Interviewer: The target is a gp53-like domain-containing protein from Yersinia, possibly just one domain of it: MSLFSKRVFTTNDYIRIPDVPGGLIIQIGLIPSLLPYVIGAQAFTWALPIPFPNKLLNASLTTASTATPNSSFANLALNPANVGPVTHLTGFVQNLRTDQSVSVFYIAIGY

The starting nanobody, numbered sequentially along the chain: QVQLQESGGGLVQAGGSLRLSCAASEHLSRFAGLGWFRQAPGKEREFVAAIRVYNDTTYYADSVKGRFTISRDNAKRTQYLQMSSLKPEDTAVYYCAATNVFLANRPDLGYGYWGQGTQVTVSS

Co-folded model of the target and the binder:
């Protein structure tokens, strides 16, 4: 038996790091094809794999596209004064090219 | 496995009311958006209503505004479509749906979880 359980991750997943009750939560995922082959902007709301019961501390978004170089960006609409459960991420994505489809990778950290 | 099951369909006279229910096998906050669609015979499936789970903002197709109301009850894991002032053209199979991503500019897109449908028939 290994010292750690074997882990199989899925595309939208999370881990807990023991330090406090409930642990520090790190969540990852891919928000697929928000703007397929169209120039424009889209506001989105994404359901996290699990809630942050107390607070979202930080999150980072990275656009992914089918073209290189990538002409896209994404922003998170984070309210730093918000204390309490967080179940969703809200943000914007923009596609600047008609020959690419844009998705968003994220990492979110909280407790 | 996420499962959605509609109920409450049936036959109703024009001007009447019905409430459709959609029970989910998981807590509704697991989704970003909940919606209702309908399909009349020989026509494409069309968007009826949606609710954004984050803040309960509602969206409606123009053909049903003022007559239909979407809502949810988290404790019962159920979304509802209250239909009033029903017309014969509302006759369709109604489907409940859910999505992990809600698109505020296109509340009709992105639905990956679907019920099997419930028939609503409005007689003249």
């Amino acid at each position: 038996m290994s010292l750690f359980s074997k882990r199989v991750f899925t595309t939208n997943d999370y881990i807990r790091i023991p330090d406090v009750p409930g642990g520090l939560i790190i969540q990852i995922g891919l928000i697929p094809s928000l703007l397929p082959y169209v120039i424009g902007a889209q506001a989105f709301t994404w359901a996290l794999p699990i809630p942050f019961p107390n607070k979202l501390l930080n999150a980072s978004l990275t656009t992914a596209s089918t073209a290189t170089p990538n002409s896209s960006f994404a922003n998170l609409a984070l309210n730093p004064a918000n204390v309490g459960p967080v179940t969703h991420l809200t943000g914007f994505v923009q596609n600047l090219r008609t020959d690419q489809s844009v998705s968003v990778f994220y990492i979110a950290i909280g407790y | 496995q996420v499962q959605l099951q509609e109920s409450g369909g049936g036959l109703v006279q024009a001007g009447g009311s019905l409430r459709l229910s959609c029970a989910a096998s998981e807590h509704l906050s697991r989704f970003a958006g909940l919606g209702w669609f309908r399909q009349a015979p020989g026509k494409e499936r069309e968007f009826v209503a949606a609710i954004r789970v984050y803040n309960d903002t509602t969206y409606y197709a123009d053909s049903v505004k003022g007559r239909f109301t979407i809502s949810r009850d988290n404790a019962k894991r159920t979304q509802y479509l209250q239909m009033s002032s029903l017309k014969p053209e509302d006759t369709a199979v109604y489907y409940c749906a859910a999505t992990n991503v809600f698109l505020a500019n296109r509340p009709d897109l992105g639905y990956g979880y679907w019920g099997q449908g419930t028939q609503v028939t409005v007689s003249s």

Designer: Every structure and binding outcome here comes from computation, and none is measured.

Interviewer: The first step is F31M with F102L. The binder's F31, in CDR1, makes a backbone hydrogen bond to target H88, and F102, in CDR3, pairs backbone to backbone with target T45. Should I prioritize this variant?

Designer: No, predicted binding falls, so the starting design remains our reference. The variant has no reliable placement on the target. Both new residues can still form backbone bonds, so those contacts don't explain the loss.

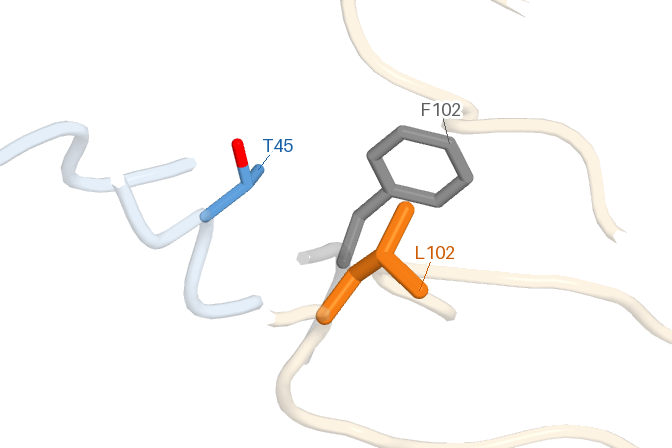
F102L beside target T45, with the old side chain gray, the new one orange and target residues blue. In every panel, a dashed line is a polar contact in that particular model; only those that persist from model to model count as bonds in the text.

Interviewer: Next, N100S and R106E in CDR3. N100 rests against target W46 and pairs with the backbone of target A47, while R106 grazes target Q42. Better, worse or tie?

Designer: Worse, by prediction, and the pose becomes uncertain. Serine may cover too little of W46, or the charge reversal at 106 may be unfavorable.

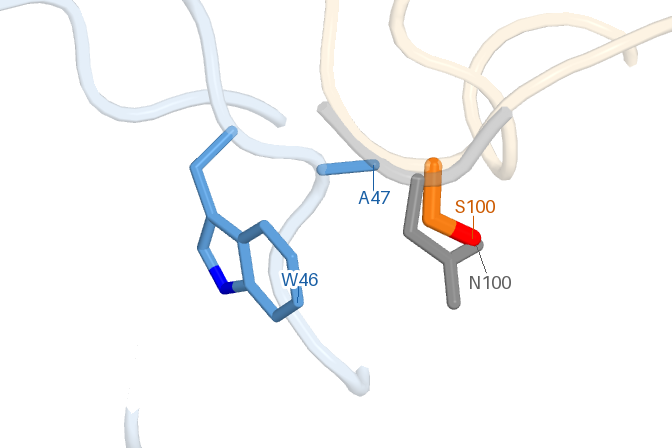
N100S with target W46 and A47.

Interviewer: Do S29Y and N100R cost us any binding? S29, in CDR1, only brushes target H88, and N100 has those W46 and A47 contacts.

Designer: No, predicted binding improves, and this becomes the reference. Y29 lies against target P51 and T87, and R100 keeps the asparagine's contacts. Aromatic rings sit well on proline, and arginine's long, flat-tipped side chain suits tryptophan, so either could contribute.

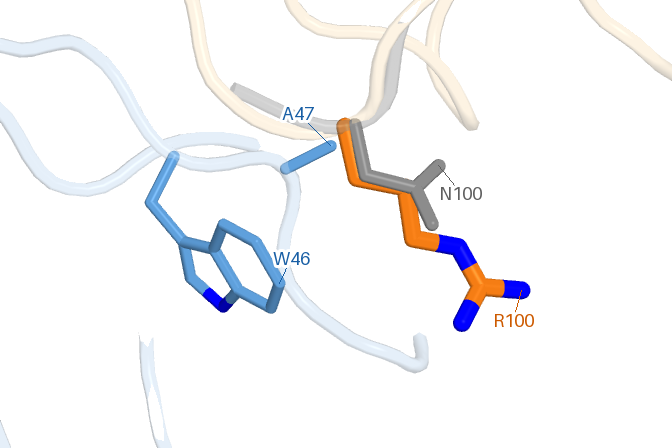
N100R with target W46 and A47.

Interviewer: F31 bonds to target H88, and R100 meets target W46 and A47. Do F31L and R100K make the association less stable?

Designer: No, computed stability is about the same, and the reference stays. Both positions keep their contacts. The binder's A104 gains a backbone pairing with target A43, while its N105 loses a hydrogen bond to target Q42. Lysine seems a workable substitute, perhaps because it too is long and positive.

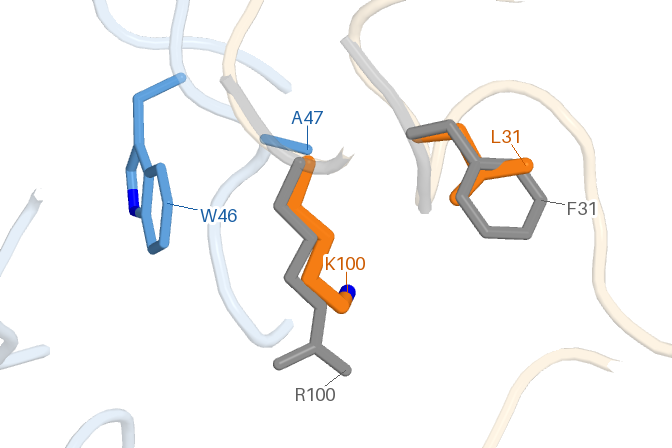
R100K and F31L with target W46 and A47.

Interviewer: Consider Y29S with R100K, where Y29 covers target P51 and T87, and R100 lies along target W46. Do they raise, lower or preserve binding?

Designer: They preserve it in the prediction, and neither is carried forward. S29 only skims target A47 and H88, while K100 retains W46 and the A47 pairing. The tyrosine looks dispensable here, which hints that a long, positive residue at 100 matters more.

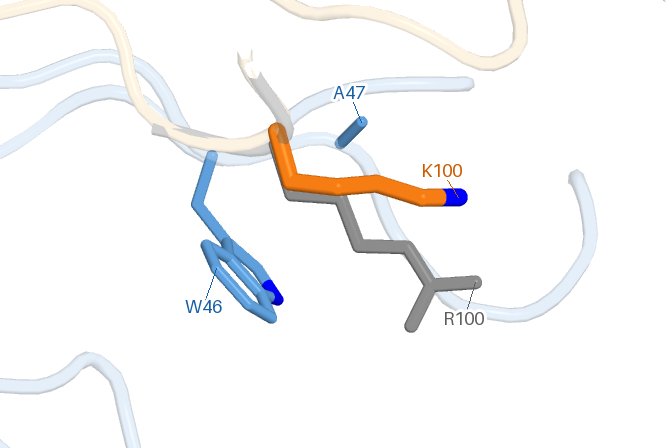
R100K with target W46 and A47.

Interviewer: Now A32Q, Y54S and L103Q. A32 in CDR1 nestles against target T45 and W46, Y54 in CDR2 lightly touches target T45, H88 and T90, and L103 in CDR3 leans on target Q42. Worth prioritizing?

Designer: No, predicted binding falls sharply, with no dependable pose. Glutamine may crowd the alanine's space or be too polar at 103, but the three effects can't be separated.

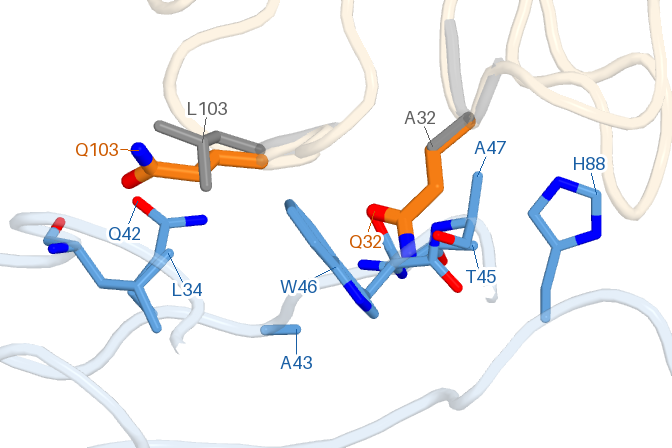
A32Q and L103Q overlaid on the reference pose, with target Q42, T45, W46 and neighbors.

Interviewer: How would you tag F31H, V101Q and L103F? F31 bonds to target H88, V101 in CDR3 sits against target I31 and W46, and L103 meets target Q42.

Designer: Predicted to be far worse, and without a trustworthy placement. One plausible cause is the polar glutamine facing the hydrophobic I31 and W46, where its amide would lack partners.

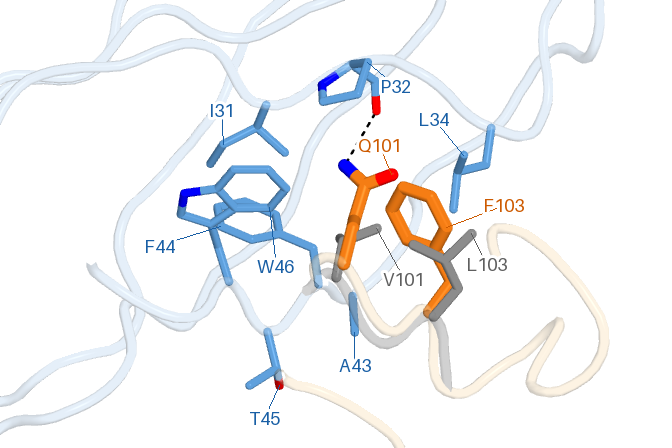
V101Q and L103F with target I31, F44, W46 and neighbors.

Interviewer: V53, in CDR2, rests on target H88, and R100 on target W46 and A47. Is there a cost to V53P with R100W?

Designer: Yes, a large predicted loss, and no clear pose emerges. Proline could distort CDR2, while tryptophan replaces a flexible, charged side chain with a bulky ring system.

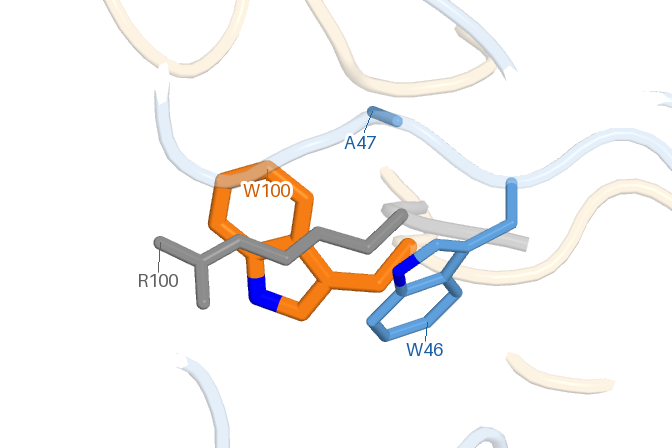
R100W overlaid on the reference pose, with target W46 and A47.

Interviewer: Y29 contacts target P51 and T87, and V101 contacts target I31 and W46. Do Y29S and V101F destabilize the association?

Designer: No, modelled stability is about level, so the reference stands. S29 touches T87 and makes a backbone bond to target H88. F101 additionally reaches target F44, the binder's L103 meets target L35 and F44, and its A104 pairs with target A43. The patch apparently accepts a larger hydrophobic residue, though more contacts bring no net gain here.

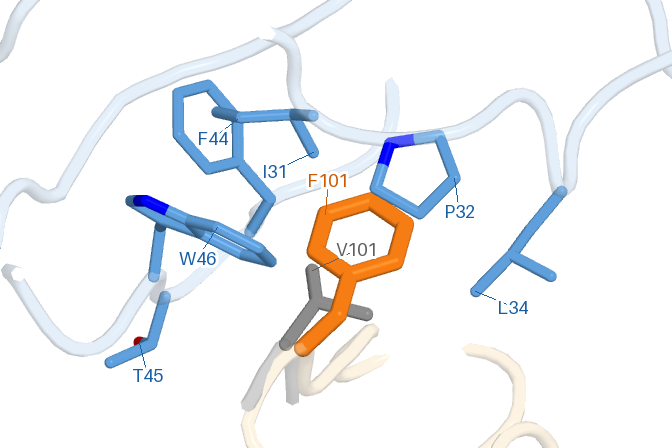
V101F with target I31, F44, W46 and neighbors.

Interviewer: Take F31T and V53T, whose original residues both meet target H88, by a backbone bond and by packing respectively. Raise, lower or preserve?

Designer: They lower predicted binding greatly, and the placement is unreliable. Threonine puts a hydroxyl where valine has a methyl against H88, and its small, branched shape at 31 may support CDR1 poorly.

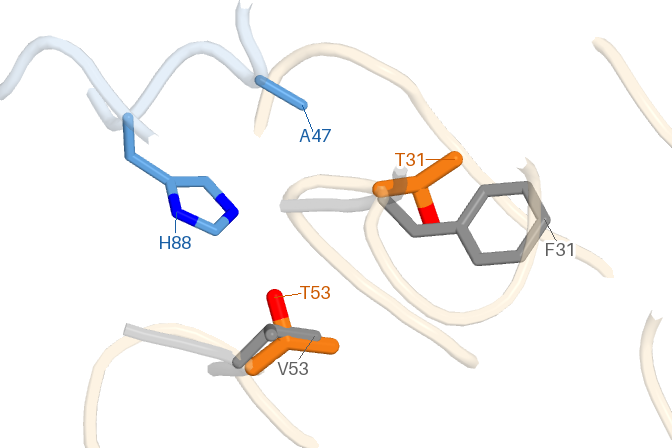
F31T and V53T with target A47 and H88.

Interviewer: Should I prioritize F31M, R100L and N105T? F31 bonds to target H88, R100 engages target W46 and A47, and N105 in CDR3 hydrogen-bonds to target Q42.

Designer: No, binding is expected to fall. All those contacts survive, and T105 even adds packing against Q42, so they don't explain it. Losing the long, positive side chain at 100 is one possibility.

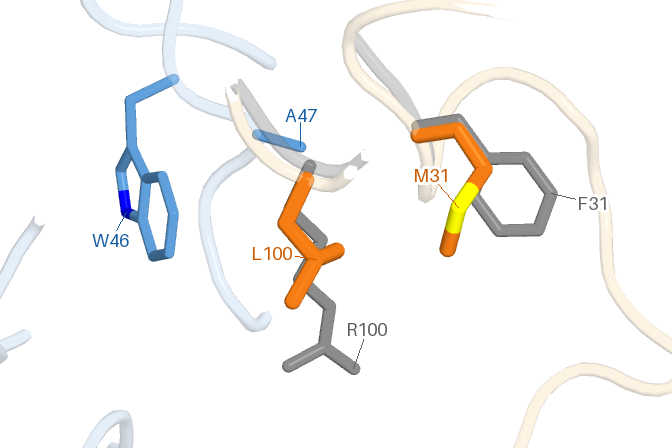
R100L and F31M with target W46 and A47.

Interviewer: F31 has its bond to target H88, and R52, in CDR2, hydrogen-bonds to target T45. Tag F31R with R52H.

Designer: Worse, as computed. R31 keeps the backbone bond, and H52 both bonds to and rests against T45. However, the binder's V53 loses its packing on H88, which suggests an unfavorable shift in CDR2.

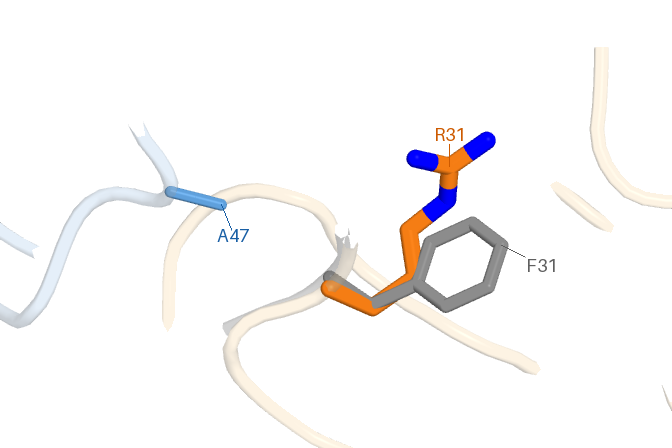
F31R with target A47.

Interviewer: Do N55D and V101I cost anything? N55, in CDR2, has no steady target contact, and V101 touches target I31 and W46.

Designer: No, they gain predicted binding and give us a new reference. I101 extends to target P32 and L34, and the binder's L103 now meets target L34, L35 and F44. Isoleucine's extra carbon plausibly fills this hydrophobic patch better. D55 also lacks steady contact, though its charge could act indirectly.

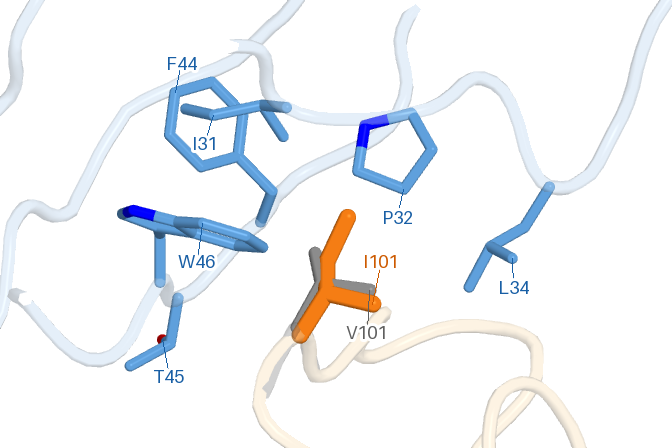
V101I with target I31, P32, L34, W46 and neighbors.

Interviewer: Y29 now covers target P51 and T87 and makes a backbone bond to target H88, while N105 bonds to target Q42. Is the association less stable with Y29L and N105G?

Designer: Yes, it is predicted to be. L29 only brushes target A47 and H88, and G105 loses the Q42 bond, although the binder's I101 gains target F44. Since serine is tolerated at 29 in earlier steps, the glycine may be at fault, perhaps by loosening CDR3.

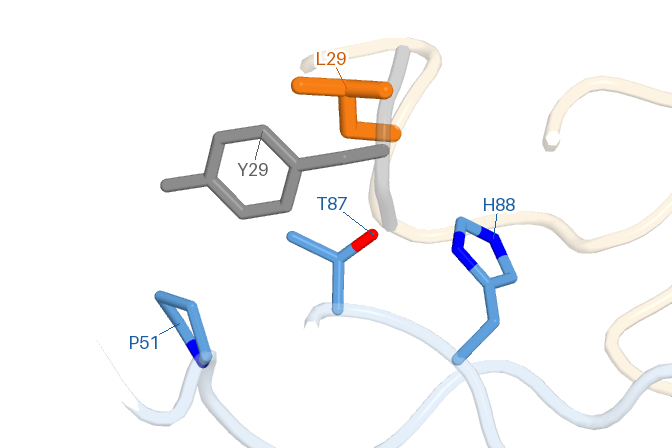
Y29L with target P51, T87 and H88.

Interviewer: A32 fits against target T45 and W46, and R106 now lies on target L35. Which way do A32Y and R106W move binding?

Designer: Far down in the prediction, with no convincing pose. As with glutamine, a bigger residue at 32 may leave too little room for the target's strand, although the tryptophan could also interfere.

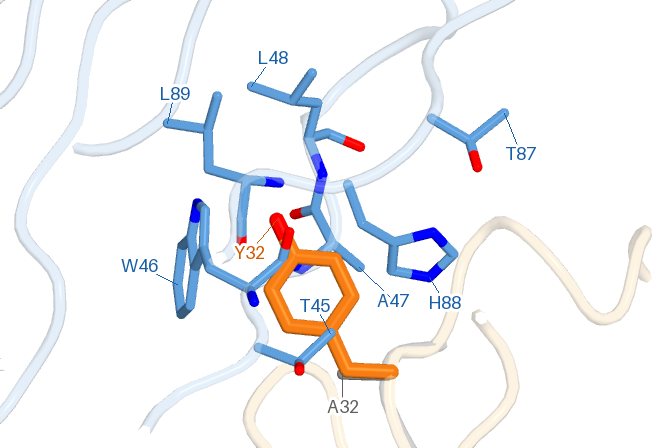
A32Y overlaid on the reference pose, with target T45, W46, H88 and neighbors.

Interviewer: R30, in CDR1, grazes target A47 and P49. R100 holds its W46 and A47 contacts, now with a further hydrogen bond to the A47 backbone. Would you prioritize R30F with R100F?

Designer: No, predicted binding drops steeply. F30 is just as peripheral, and F100 keeps W46 and the backbone pairing but loses the further bond. Phenylalanine has no side-chain donor, and two positive charges disappear, so covering W46 seems insufficient by itself.

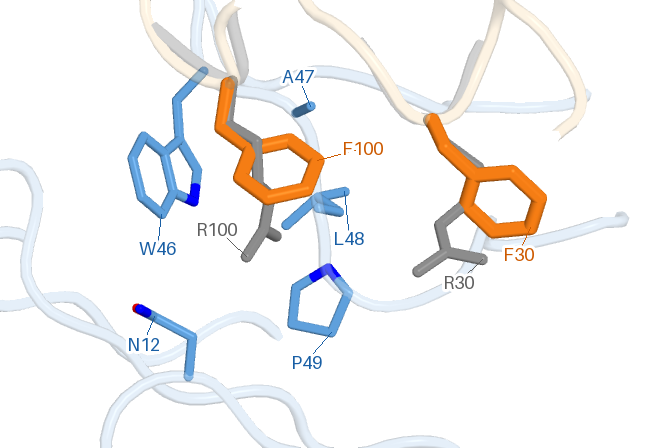
R100F and R30F with target W46, A47, P49 and neighbors.

Interviewer: Then R30V, R100H and R106I. These arginines respectively skim target A47 and P49, engage target W46 and A47, and rest on target L35. Better, worse or tie?

Designer: Far worse in the model, which finds no secure placement. Histidine may lack the reach needed at 100, but removing three positive charges together confounds the reading.

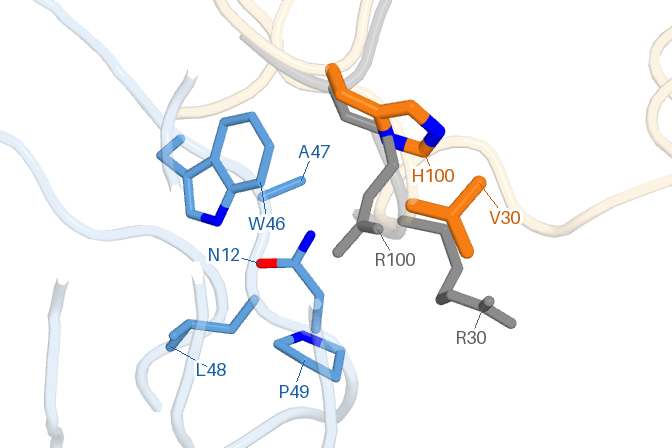
R100H and R30V with target W46, A47, P49 and neighbors.

Interviewer: R100 pairs with the backbone of target A47 beside W46, and F102 with that of target T45. Do R100T and F102P cost us binding?

Designer: Yes, heavily by prediction, and the pose is in doubt. Proline has no backbone NH and probably disrupts the strand pairing, while threonine gives up arginine's length and charge.

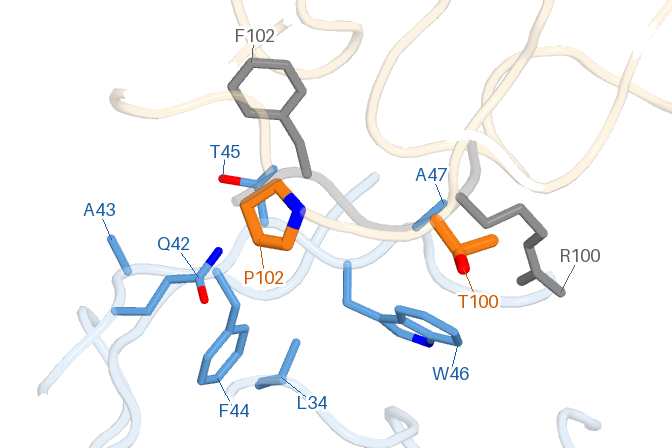
R100T and F102P with target T45, W46, A47 and neighbors.

Interviewer: R52 currently leans on target T45, Y54 on target H88 and T90, and F102 pairs with the T45 backbone. Do R52N, Y54D and F102I make the association less stable?

Designer: No, it is predicted to become more stable, and all three are kept. N52 adds a hydrogen bond to T45, and D54 bonds to T90 while still touching H88. I102 retains the pairing and adds side-chain contact with T45, and the binder's I101 reaches target F44. Short polar groups suit threonine hydroxyls, and isoleucine favors strand geometry, but no single substitution can be credited.

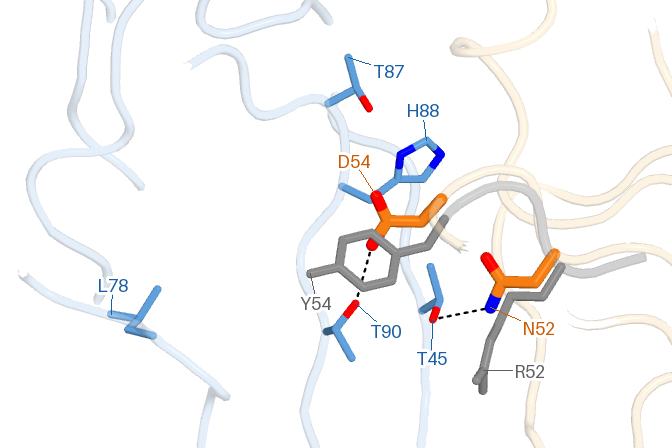
Y54D and R52N with target T45, H88, T90 and neighbors.

Interviewer: Which design is best overall?

Designer: That one, carrying S29Y, R52N, Y54D, N55D, N100R, V101I and F102I. It has a confidently modelled interface and is predicted to bind far better than the start: QVQLQESGGGLVQAGGSLRLSCAASEHLYRFAGLGWFRQAPGKEREFVAAINVDDDTTYYADSVKGRFTISRDNAKRTQYLQMSSLKPEDTAVYYCAATRIILANRPDLGYGYWGQGTQVTVSS

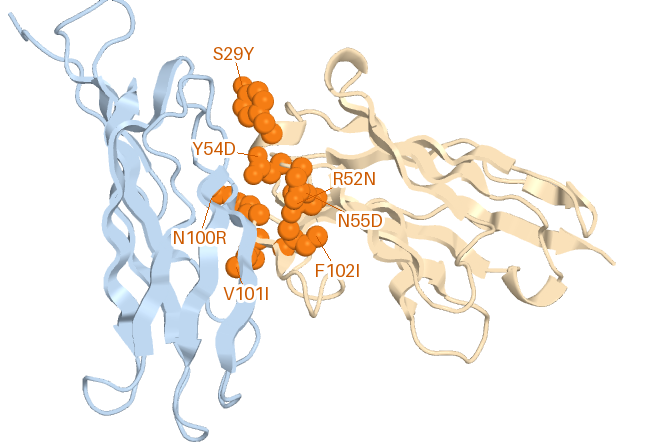
The final complex, with the target pale blue, the binder pale orange and side chains that differ from the start as orange spheres.

Interviewer: What does this target want from a binder?

Designer: The predictions favor a CDR3 that runs along the target's strand, with binder positions 100, 102 and 104 pairing with target A47, T45 and A43. Position 100 does best with a long, positive side chain beside W46. Hydrophobic residues at 101, 103 and 109 cover the target's I31, L34, L35, F44 and W46, with isoleucine in the best design at both 101 and 102. Binder N105 supplies a hydrogen bond to target Q42.

Around that core, they favor a small residue at binder 32, phenylalanine or leucine at 31, valine at 53 against target H88, and short polar residues at 52 and 54 for target T45 and T90. Tyrosine at 29 adds contact but appears optional.

Avoid proline in the paired strand, bulk at 32, polar residues at 101 and 103, and uncharged replacements at 100. Every step combines substitutions, so these preferences remain inferences from the predictions.